Biochemist: The target is an esterase from Gammaproteobacteria: MYHGSRHRPLIIYFHGGGWTIGDLDTHHPFCMRLAHQTHCTVMSIDYRLAPEHPFPAAHEDAMTASRWIIDNLNALAPNNGEVVIAGDSAGGNLTLATAVRLPDEPRLRGCLMIYPATQHYHAEMRSYTEHAKSGPLTTSIMRWFMDTYLDGLAPADPATEIIFPGKRIPFSGFPRSLLVTAEKDPLRDDGRRLADALQRAGVTVQHEHFFQEVHGFPCSEGPTPGHERFMSLTKAWVEAISAR

The starting design is a 63-residue minibinder: MKNKYELKIESPNKKGLKINKDKIKSEADPDSDSKIRFFMLSEDPDDPDKIYVADLILKKVKD

Predicted structure:
């Protein structure tokens, strides 16, 4: 096994928090663990937040930061000339939405999407009802996040493909992915649907479902068996995409 | 619209940070200042588990 960040992709990280809360500090402990366990340089992005900066501000910042990092890989901290884009929750959404708009970027090696938001709540996915109050993210809170960020964006507006791609912007050519879902989560079925859609488009997807966990579990105080499984899977996946 | 911002590094822990400012290229045009936090594994074989942390600030250039 190769040692050191010069044999690993650089990880571009987008924190969760419903495009409204969160920052570099809220996810600092998680990014420390990620860098330590994977040996990747991790670059956590401080993107603009709602309500001060509504849609599409966070998505624009995610694309701008990703482009800048990719353009400057040779000048940045140690890496192998490739990137992984990663994020949790709303950050998992930013990961999806950014990577789908980089279809011809060979340096984008993979995506790590941790319980991503992939659809408007008007899709009425079953997990929004089944797990409306099963953990710290409730359906009520998730609706509030989307309403706050989207700031009146109409469901039929073509701009919805910026945040929720897959109808007009295809998934063919999307990077190989590690996709994590948690059972006790309104977003469980968003992730399941995304995994299926990526697989139908020919994308190599490793979908890991955590039957005993809530939304937010990898970022919580640990250690738990869920934390250990999550980091073990992530380390192994990074090692596999770094090989040759 | 090239180089629309100044690059500033903040952190006492920037010892392991390798940024060649003379080679930075980007056509990015952010609406506001942007901050990126680096987490870098030490390359020192005598201290291989240490993580260096630094903040990189892309400050928008005012006209």
């Amino acid at each position: 096994m190769y040692h050191g960040s010069r044999h690993r992709p650089l990880i571009i990280y987008f924190h969760g928090g419903g495009w409204t809360i969160g920052d570099l500090d809220t996810h600092h402990p998680f990014c420390m663990r990620l860098a330590h366990q994977t040996h990747c340089t991790v670059m956590s992005i401080d993107y603009r937040l709602a309500p001060e900066h509504p849609f599409p501000a966070a998505h624009e910042d995610a694309m701008t930061a990703s482009r800048w990092i990719i353009d400057n890989l040779n000048a940045l901290a140690p890496n192998n000339g490739e990137v992984v884009i990663a994020g949790d929750s709303a950050g998992g959404n930013l990961t999806l939405a950014t990577a789908v708009r980089l279809p011809d970027e060979p340096r984008l090696r993979g995506c790590l999407m941790i319980y991503p938001a992939t659809q408007h709540y008007h899709a009425e996915m079953r997990s929004y009802t089944e797990h409306a109050k099963s953990g710290p993210l409730t359906t009520s809170i998730m609706r509030w996040f989307m309403d706050t960020y989207l700031d009146g964006l109409a469901p039929a507006d073509p701009a919805t493909e910026i945040i929720f791609p897959g109808k007009r912007i295809p998934f063919s050519g999307f990077p190989r992915s590690l996709l994590v879902t948690a059972e006790k989560d309104p977003l469980r079925d968003d992730g399941r649907r995304l995994a299926d859609a990526l697989q139908r488009a020919g994308v190599t997807v490793q979908h890991e479902h955590f039957f005993q966990e809530v939304h937010g579990f990898p970022c919580s105080e640990g250690p738990t068996p869920g934390h250990e499984r999550f980091m073990s899977l992530t380390k192994a996946w990074v090692e596999a995409i770094s090989a040759r | 619209m090239k180089n629309k911002y100044e690059l500033k590094i903040e952190s006492p822990n920037k010892k392991g940070l390798k940024i060649n400012k003379d080679k930075i290229k980007s056509e990015a045009d952010p609406d506001s200042d942007s901050k990126i936090r680096f987490f870098m594994l030490s390359e020192d074989p005598d201290d291989p588990d240490k993580i260096y942390v630094a903040d990189l600030i892309l400050k928008k250039v005012k006209d």

Where do they meet?

Structural biologist: The binder's second strand pairs, backbone to backbone, with target residues Val42 to Asp46. Flanking target helices present His28 and Met32 on one side, Trp68 and Asn72 on the other. All structures and binding changes here are computed, not measured.

Biochemist: After I36F, does binding go down?

Structural biologist: Yes, predicted binding falls sharply. Binder Ile36, on the pairing strand, nestles against target Met43, Ile45 and Trp68. With phenylalanine the binder cannot be placed reliably, perhaps because the ring is too bulky.

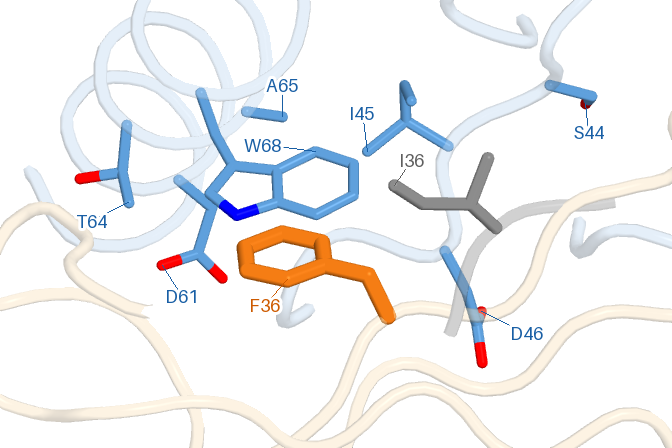
I36F overlaid on the earlier pose, with the old side chain gray, the new orange, and target residues including Ile45 and Trp68 blue. Each close-up shows one of several predicted models, with close polar atoms joined by dashes; a bond that most other predictions lack is treated as absent in the text.

Biochemist: Is F39I better, worse or a tie?

Structural biologist: Far worse in the prediction. Binder Phe39, on the same strand, lies against target His28, Cys31, Met32 and Val42. Isoleucine leaves the pose uncertain; its short, branched shape probably cannot cover that patch.

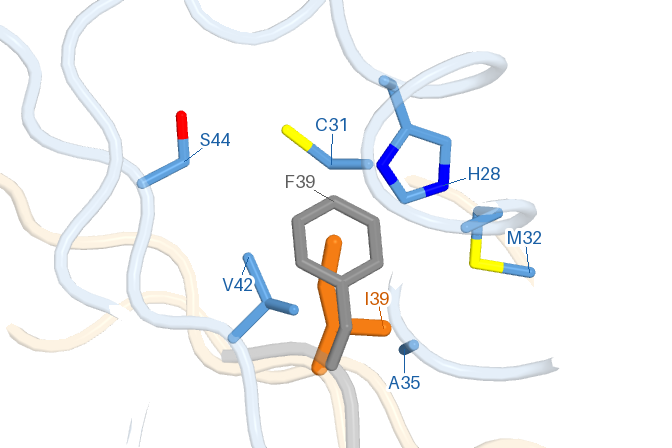
F39I with target His28, Cys31, Met32 and Val42.

Biochemist: Gain, loss or no change from K18W?

Structural biologist: A large predicted loss. Lys18, in a binder loop, only grazes target Arg6 and Ala75 to Ala77. The variant has no dependable pose, and such light contacts don't explain the drop.

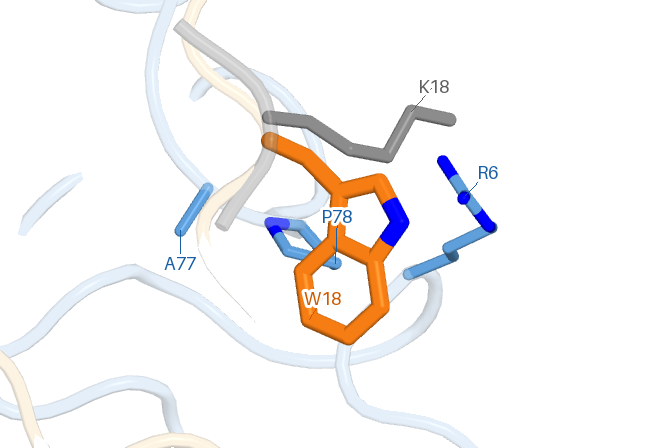
K18W with target Arg6, Ala77 and Pro78.

Biochemist: So if I introduce K25N and F39T, does binding go down?

Structural biologist: Yes, it is predicted to drop steeply, leaving the pose unresolved. Binder loop residue Lys25 hydrogen-bonds to target Asn72 through its backbone, as asparagine also could. Losing the Phe39 ring seems the likelier cause, though neither substitution is isolated.

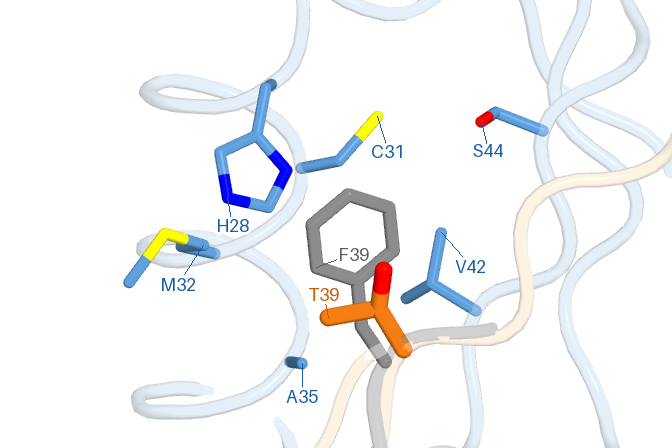
F39T with target His28, Met32 and Val42.

Biochemist: After R37E with F38R, does binding fall?

Structural biologist: Yes, modelled binding falls heavily, with no clear placement. On the pairing strand, binder Arg37 forms a salt bridge with target Asp25, while binder Phe38 touches target Met43 and Ala77. Glutamate may repel the aspartate, and arginine may bury a charge among nonpolar groups.

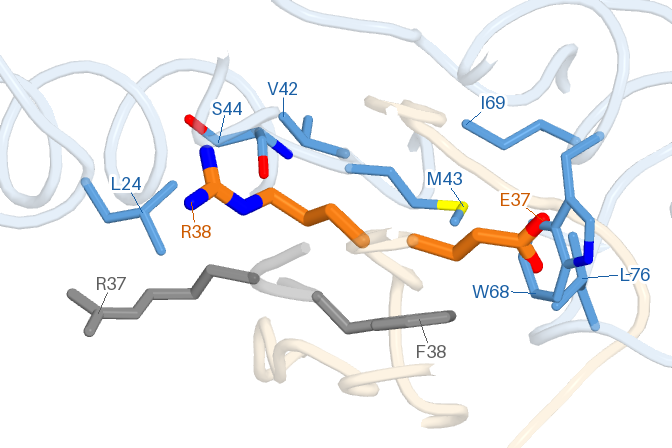
R37E and F38R overlaid on the earlier pose, with target Leu24, Met43 and Ser44.

Biochemist: How would you tag R37L: better, worse or tie?

Structural biologist: Much worse, as computed, and the pose is uncertain. Leucine might preserve arginine's contact with target Leu24, but it cannot supply the salt bridge to Asp25 or the hydrogen bond to His28. Those polar links probably matter.

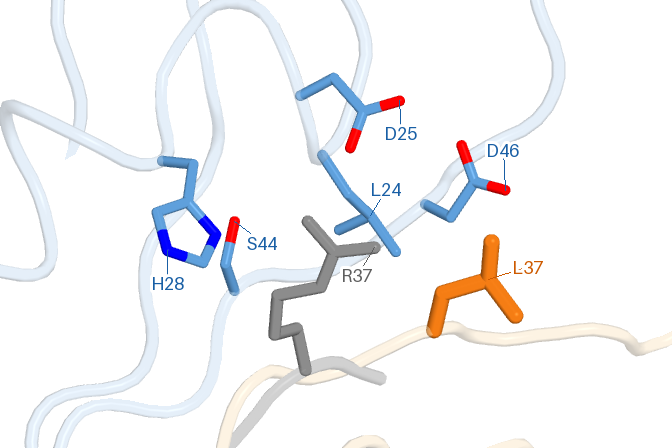
R37L overlaid on the earlier pose, with target Leu24, Asp25 and His28.

Biochemist: Does S26L bring a gain, a loss or no change?

Structural biologist: A predicted loss. Binder Ser26 sits in a loop skimming target Trp68, Asp71 and Asn72. Leucine might crowd it, but without a trustworthy pose the cause stays open.

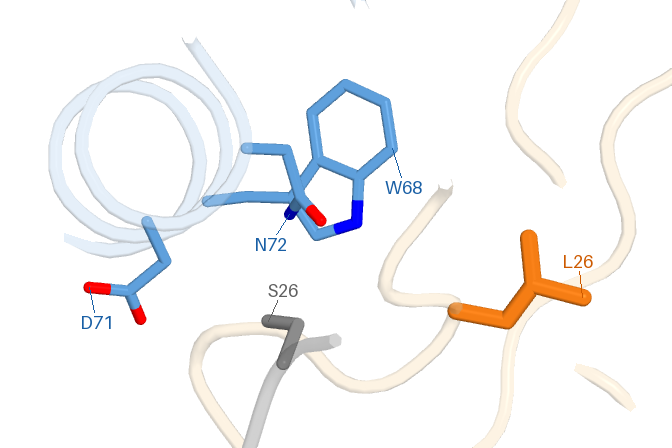
S26L overlaid on the earlier pose, with target Trp68, Asp71 and Asn72.

Biochemist: If I introduce F39M, does binding drop?

Structural biologist: Yes, predicted binding drops, though less than with isoleucine. The placement is again unsure. Flexible methionine may mimic the ring's reach toward target His28 and Met32 only partly. The starting design remains the running best.

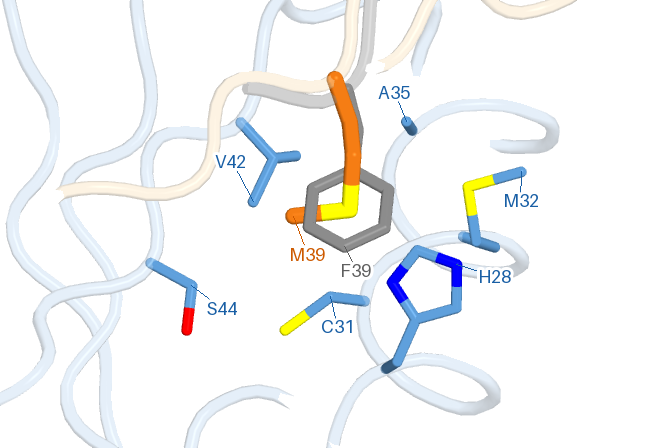
F39M with target His28, Cys31 and Met32.

Biochemist: After F38L, does binding go down?

Structural biologist: No, predicted binding goes up instead. Binder Leu38 keeps the contacts with target Met43 and Ala77, and binder Glu43 now reaches target Pro78. A smaller hydrophobic side chain may let the strand settle better. This becomes the running best.

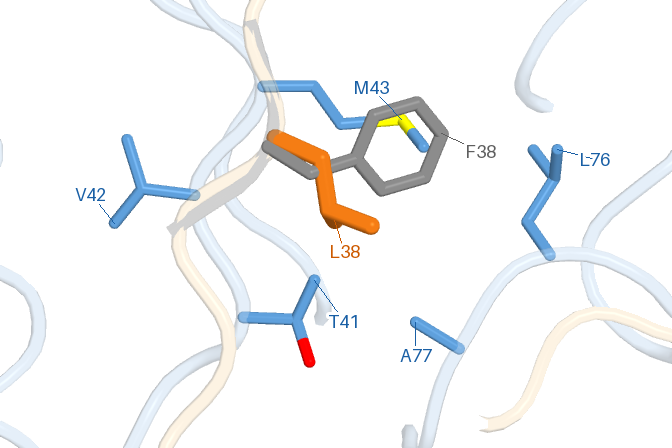
F38L with target Met43, Leu76 and Ala77.

Biochemist: Better, worse or tie for I51Q?

Structural biologist: Worse, by prediction. Ile51, on the binder's third strand, rests against target Met32, Ala35 and His36. Glutamine retains only Met32, adding a hydrogen bond to its backbone. That apparently fails to repay the lost nonpolar coverage, so isoleucine stays.

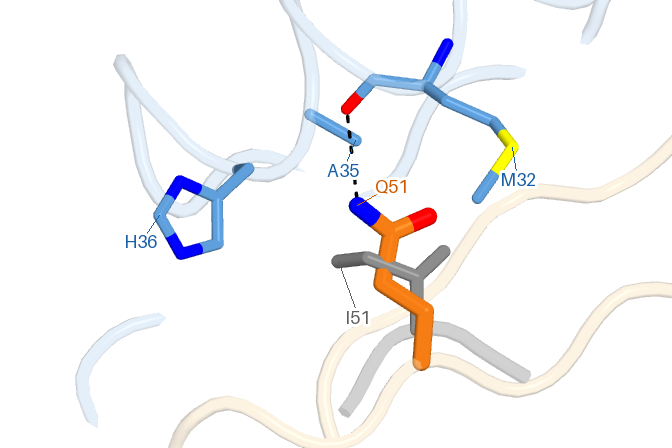
I51Q with target Met32, Ala35 and His36.

Biochemist: Gain, loss or no change from I24L?

Structural biologist: A computed gain, and it carries forward. In this binder loop, leucine keeps isoleucine's contacts with target Trp68 and Asn72 but loses Ala75. Binder Ser26 and the backbone of Glu27 now hydrogen-bond to target Asp71, so the benefit may come from repositioning the loop.

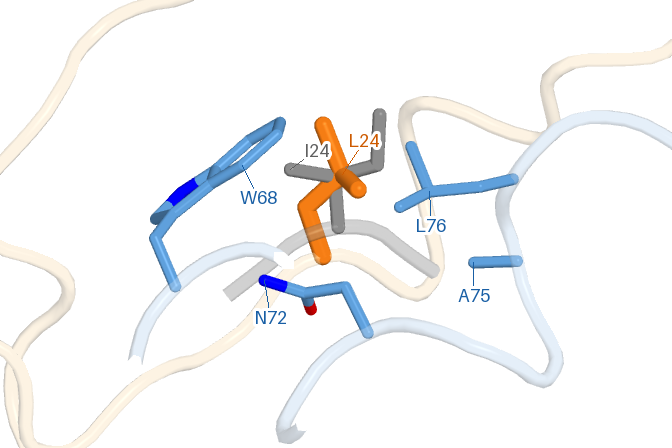
I24L with target Trp68, Asn72 and Ala75.

Biochemist: So if I add S34I and M40Q, does binding go down?

Structural biologist: No, it is predicted to rise. Both lie on the pairing strand. Binder Ser34 has no stable partner, whereas isoleucine meets target Asp61 and Thr64. Binder Gln40 lies against target Ala77 and Pro78, as methionine does. Elsewhere, binder Tyr5 gains a hydrogen bond to target Trp68, while binder Ser26 lets go of Asp71. Isoleucine's added surface may help, but the effects cannot be separated. Both join the running best.

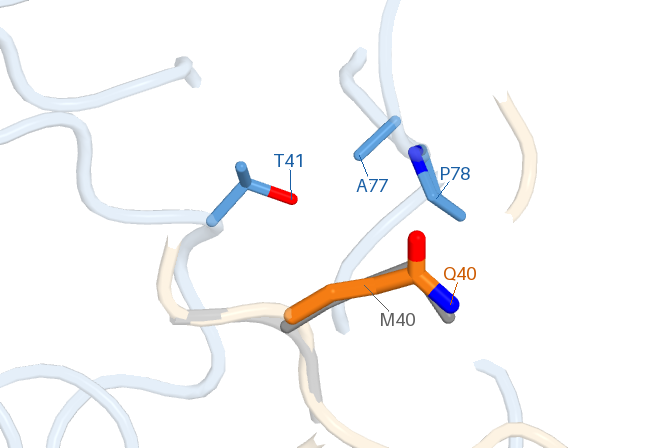
M40Q with target Thr41, Ala77 and Pro78.

Biochemist: After P30G and S32A, does binding fall?

Structural biologist: No, modelled binding rises, and both loop substitutions are kept. Binder Ala32 settles against target Arg48, which serine only brushes. Binder Gly30, like proline, hardly reaches target Thr64. The backbone of binder Lys25 gains a hydrogen bond to target Trp68, while binder Tyr5 loses its own. Either loop flexibility or alanine's contact could be responsible.

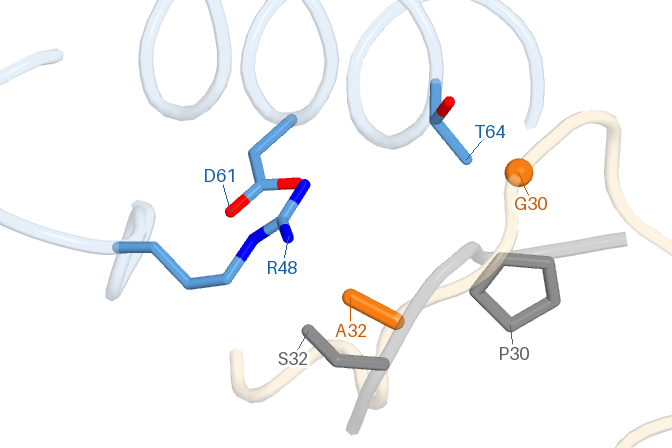
S32A and P30G with target Arg48, Asp61 and Thr64.

Biochemist: Is S26T with D29E better, worse or a tie?

Structural biologist: About a tie in predicted binding, so the running best stands. Neither serine nor threonine at binder loop position 26 holds a lasting contact. Binder Asp29 forms a salt bridge with target Arg67, which glutamate merely grazes, suggesting that this bridge contributes little.

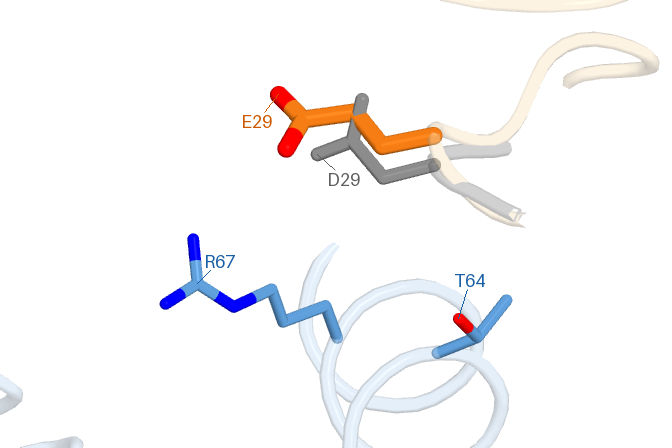
D29E with target Thr64 and Arg67.

Biochemist: Gain, loss or no change from R37Q with F39E?

Structural biologist: A predicted loss, so neither is kept. The strand stays paired, and both new side chains hydrogen-bond to target His28. However, binder Gln37 lacks the salt bridge to target Asp25, and binder Glu39 gives up the ring's contacts with target Cys31, Met32 and Val42. Either could account for the decline.

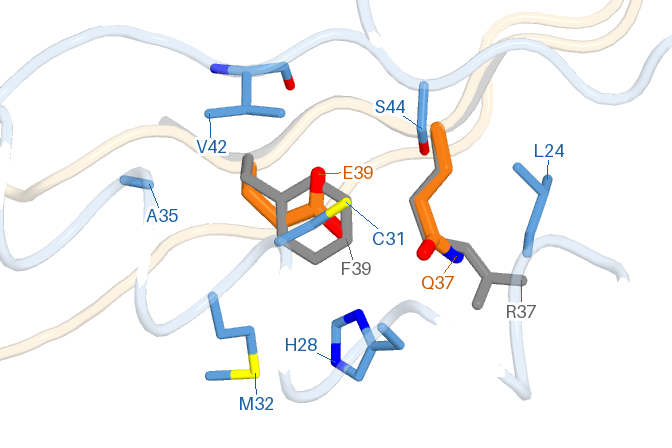
F39E and R37Q with target Leu24, His28, Met32 and Val42.

Biochemist: Which design is best overall?

Structural biologist: The one carrying I24L, P30G, S32A, S34I, F38L and M40Q, predicted to bind far better than the start, with a confidently modelled interface: MKNKYELKIESPNKKGLKINKDKLKSEADGDADIKIRLFQLSEDPDDPDKIYVADLILKKVKD

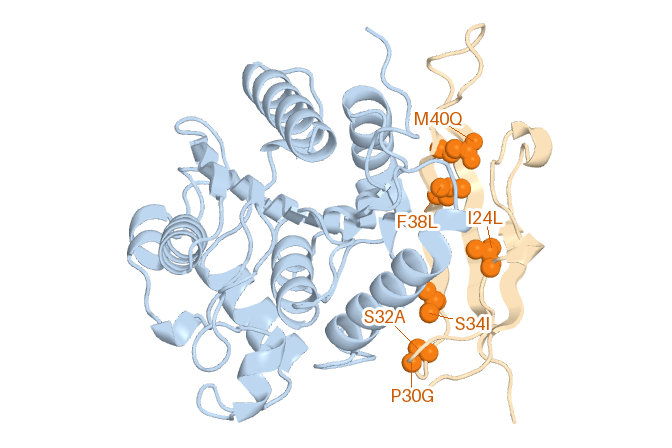
The final complex, with the target pale blue, the binder pale orange, and side chains that differ from the start as orange spheres.

Biochemist: What does this target want from a binder?

Structural biologist: The predictions favor a strand paired along target Val42 to Asp46, with closely fitted side chains. That means binder Ile36 against target Met43, Ile45 and Trp68; Arg37 reaching target Asp25 and His28; leucine rather than phenylalanine at 38; and Phe39 covering target His28, Cys31 and Met32.

Around that strand, they favor nonpolar contacts: binder Leu24 by target Trp68, and binder Ile51 by target Met32. Binder Ile34 with Gln40, and Gly30 with Ala32, are supported only as pairs.

On the binder, they argue against phenylalanine at 36, tryptophan at 18, leucine at 26 and glutamine at 51, and against giving up the positive charge at 37 or the aromatic ring at 39.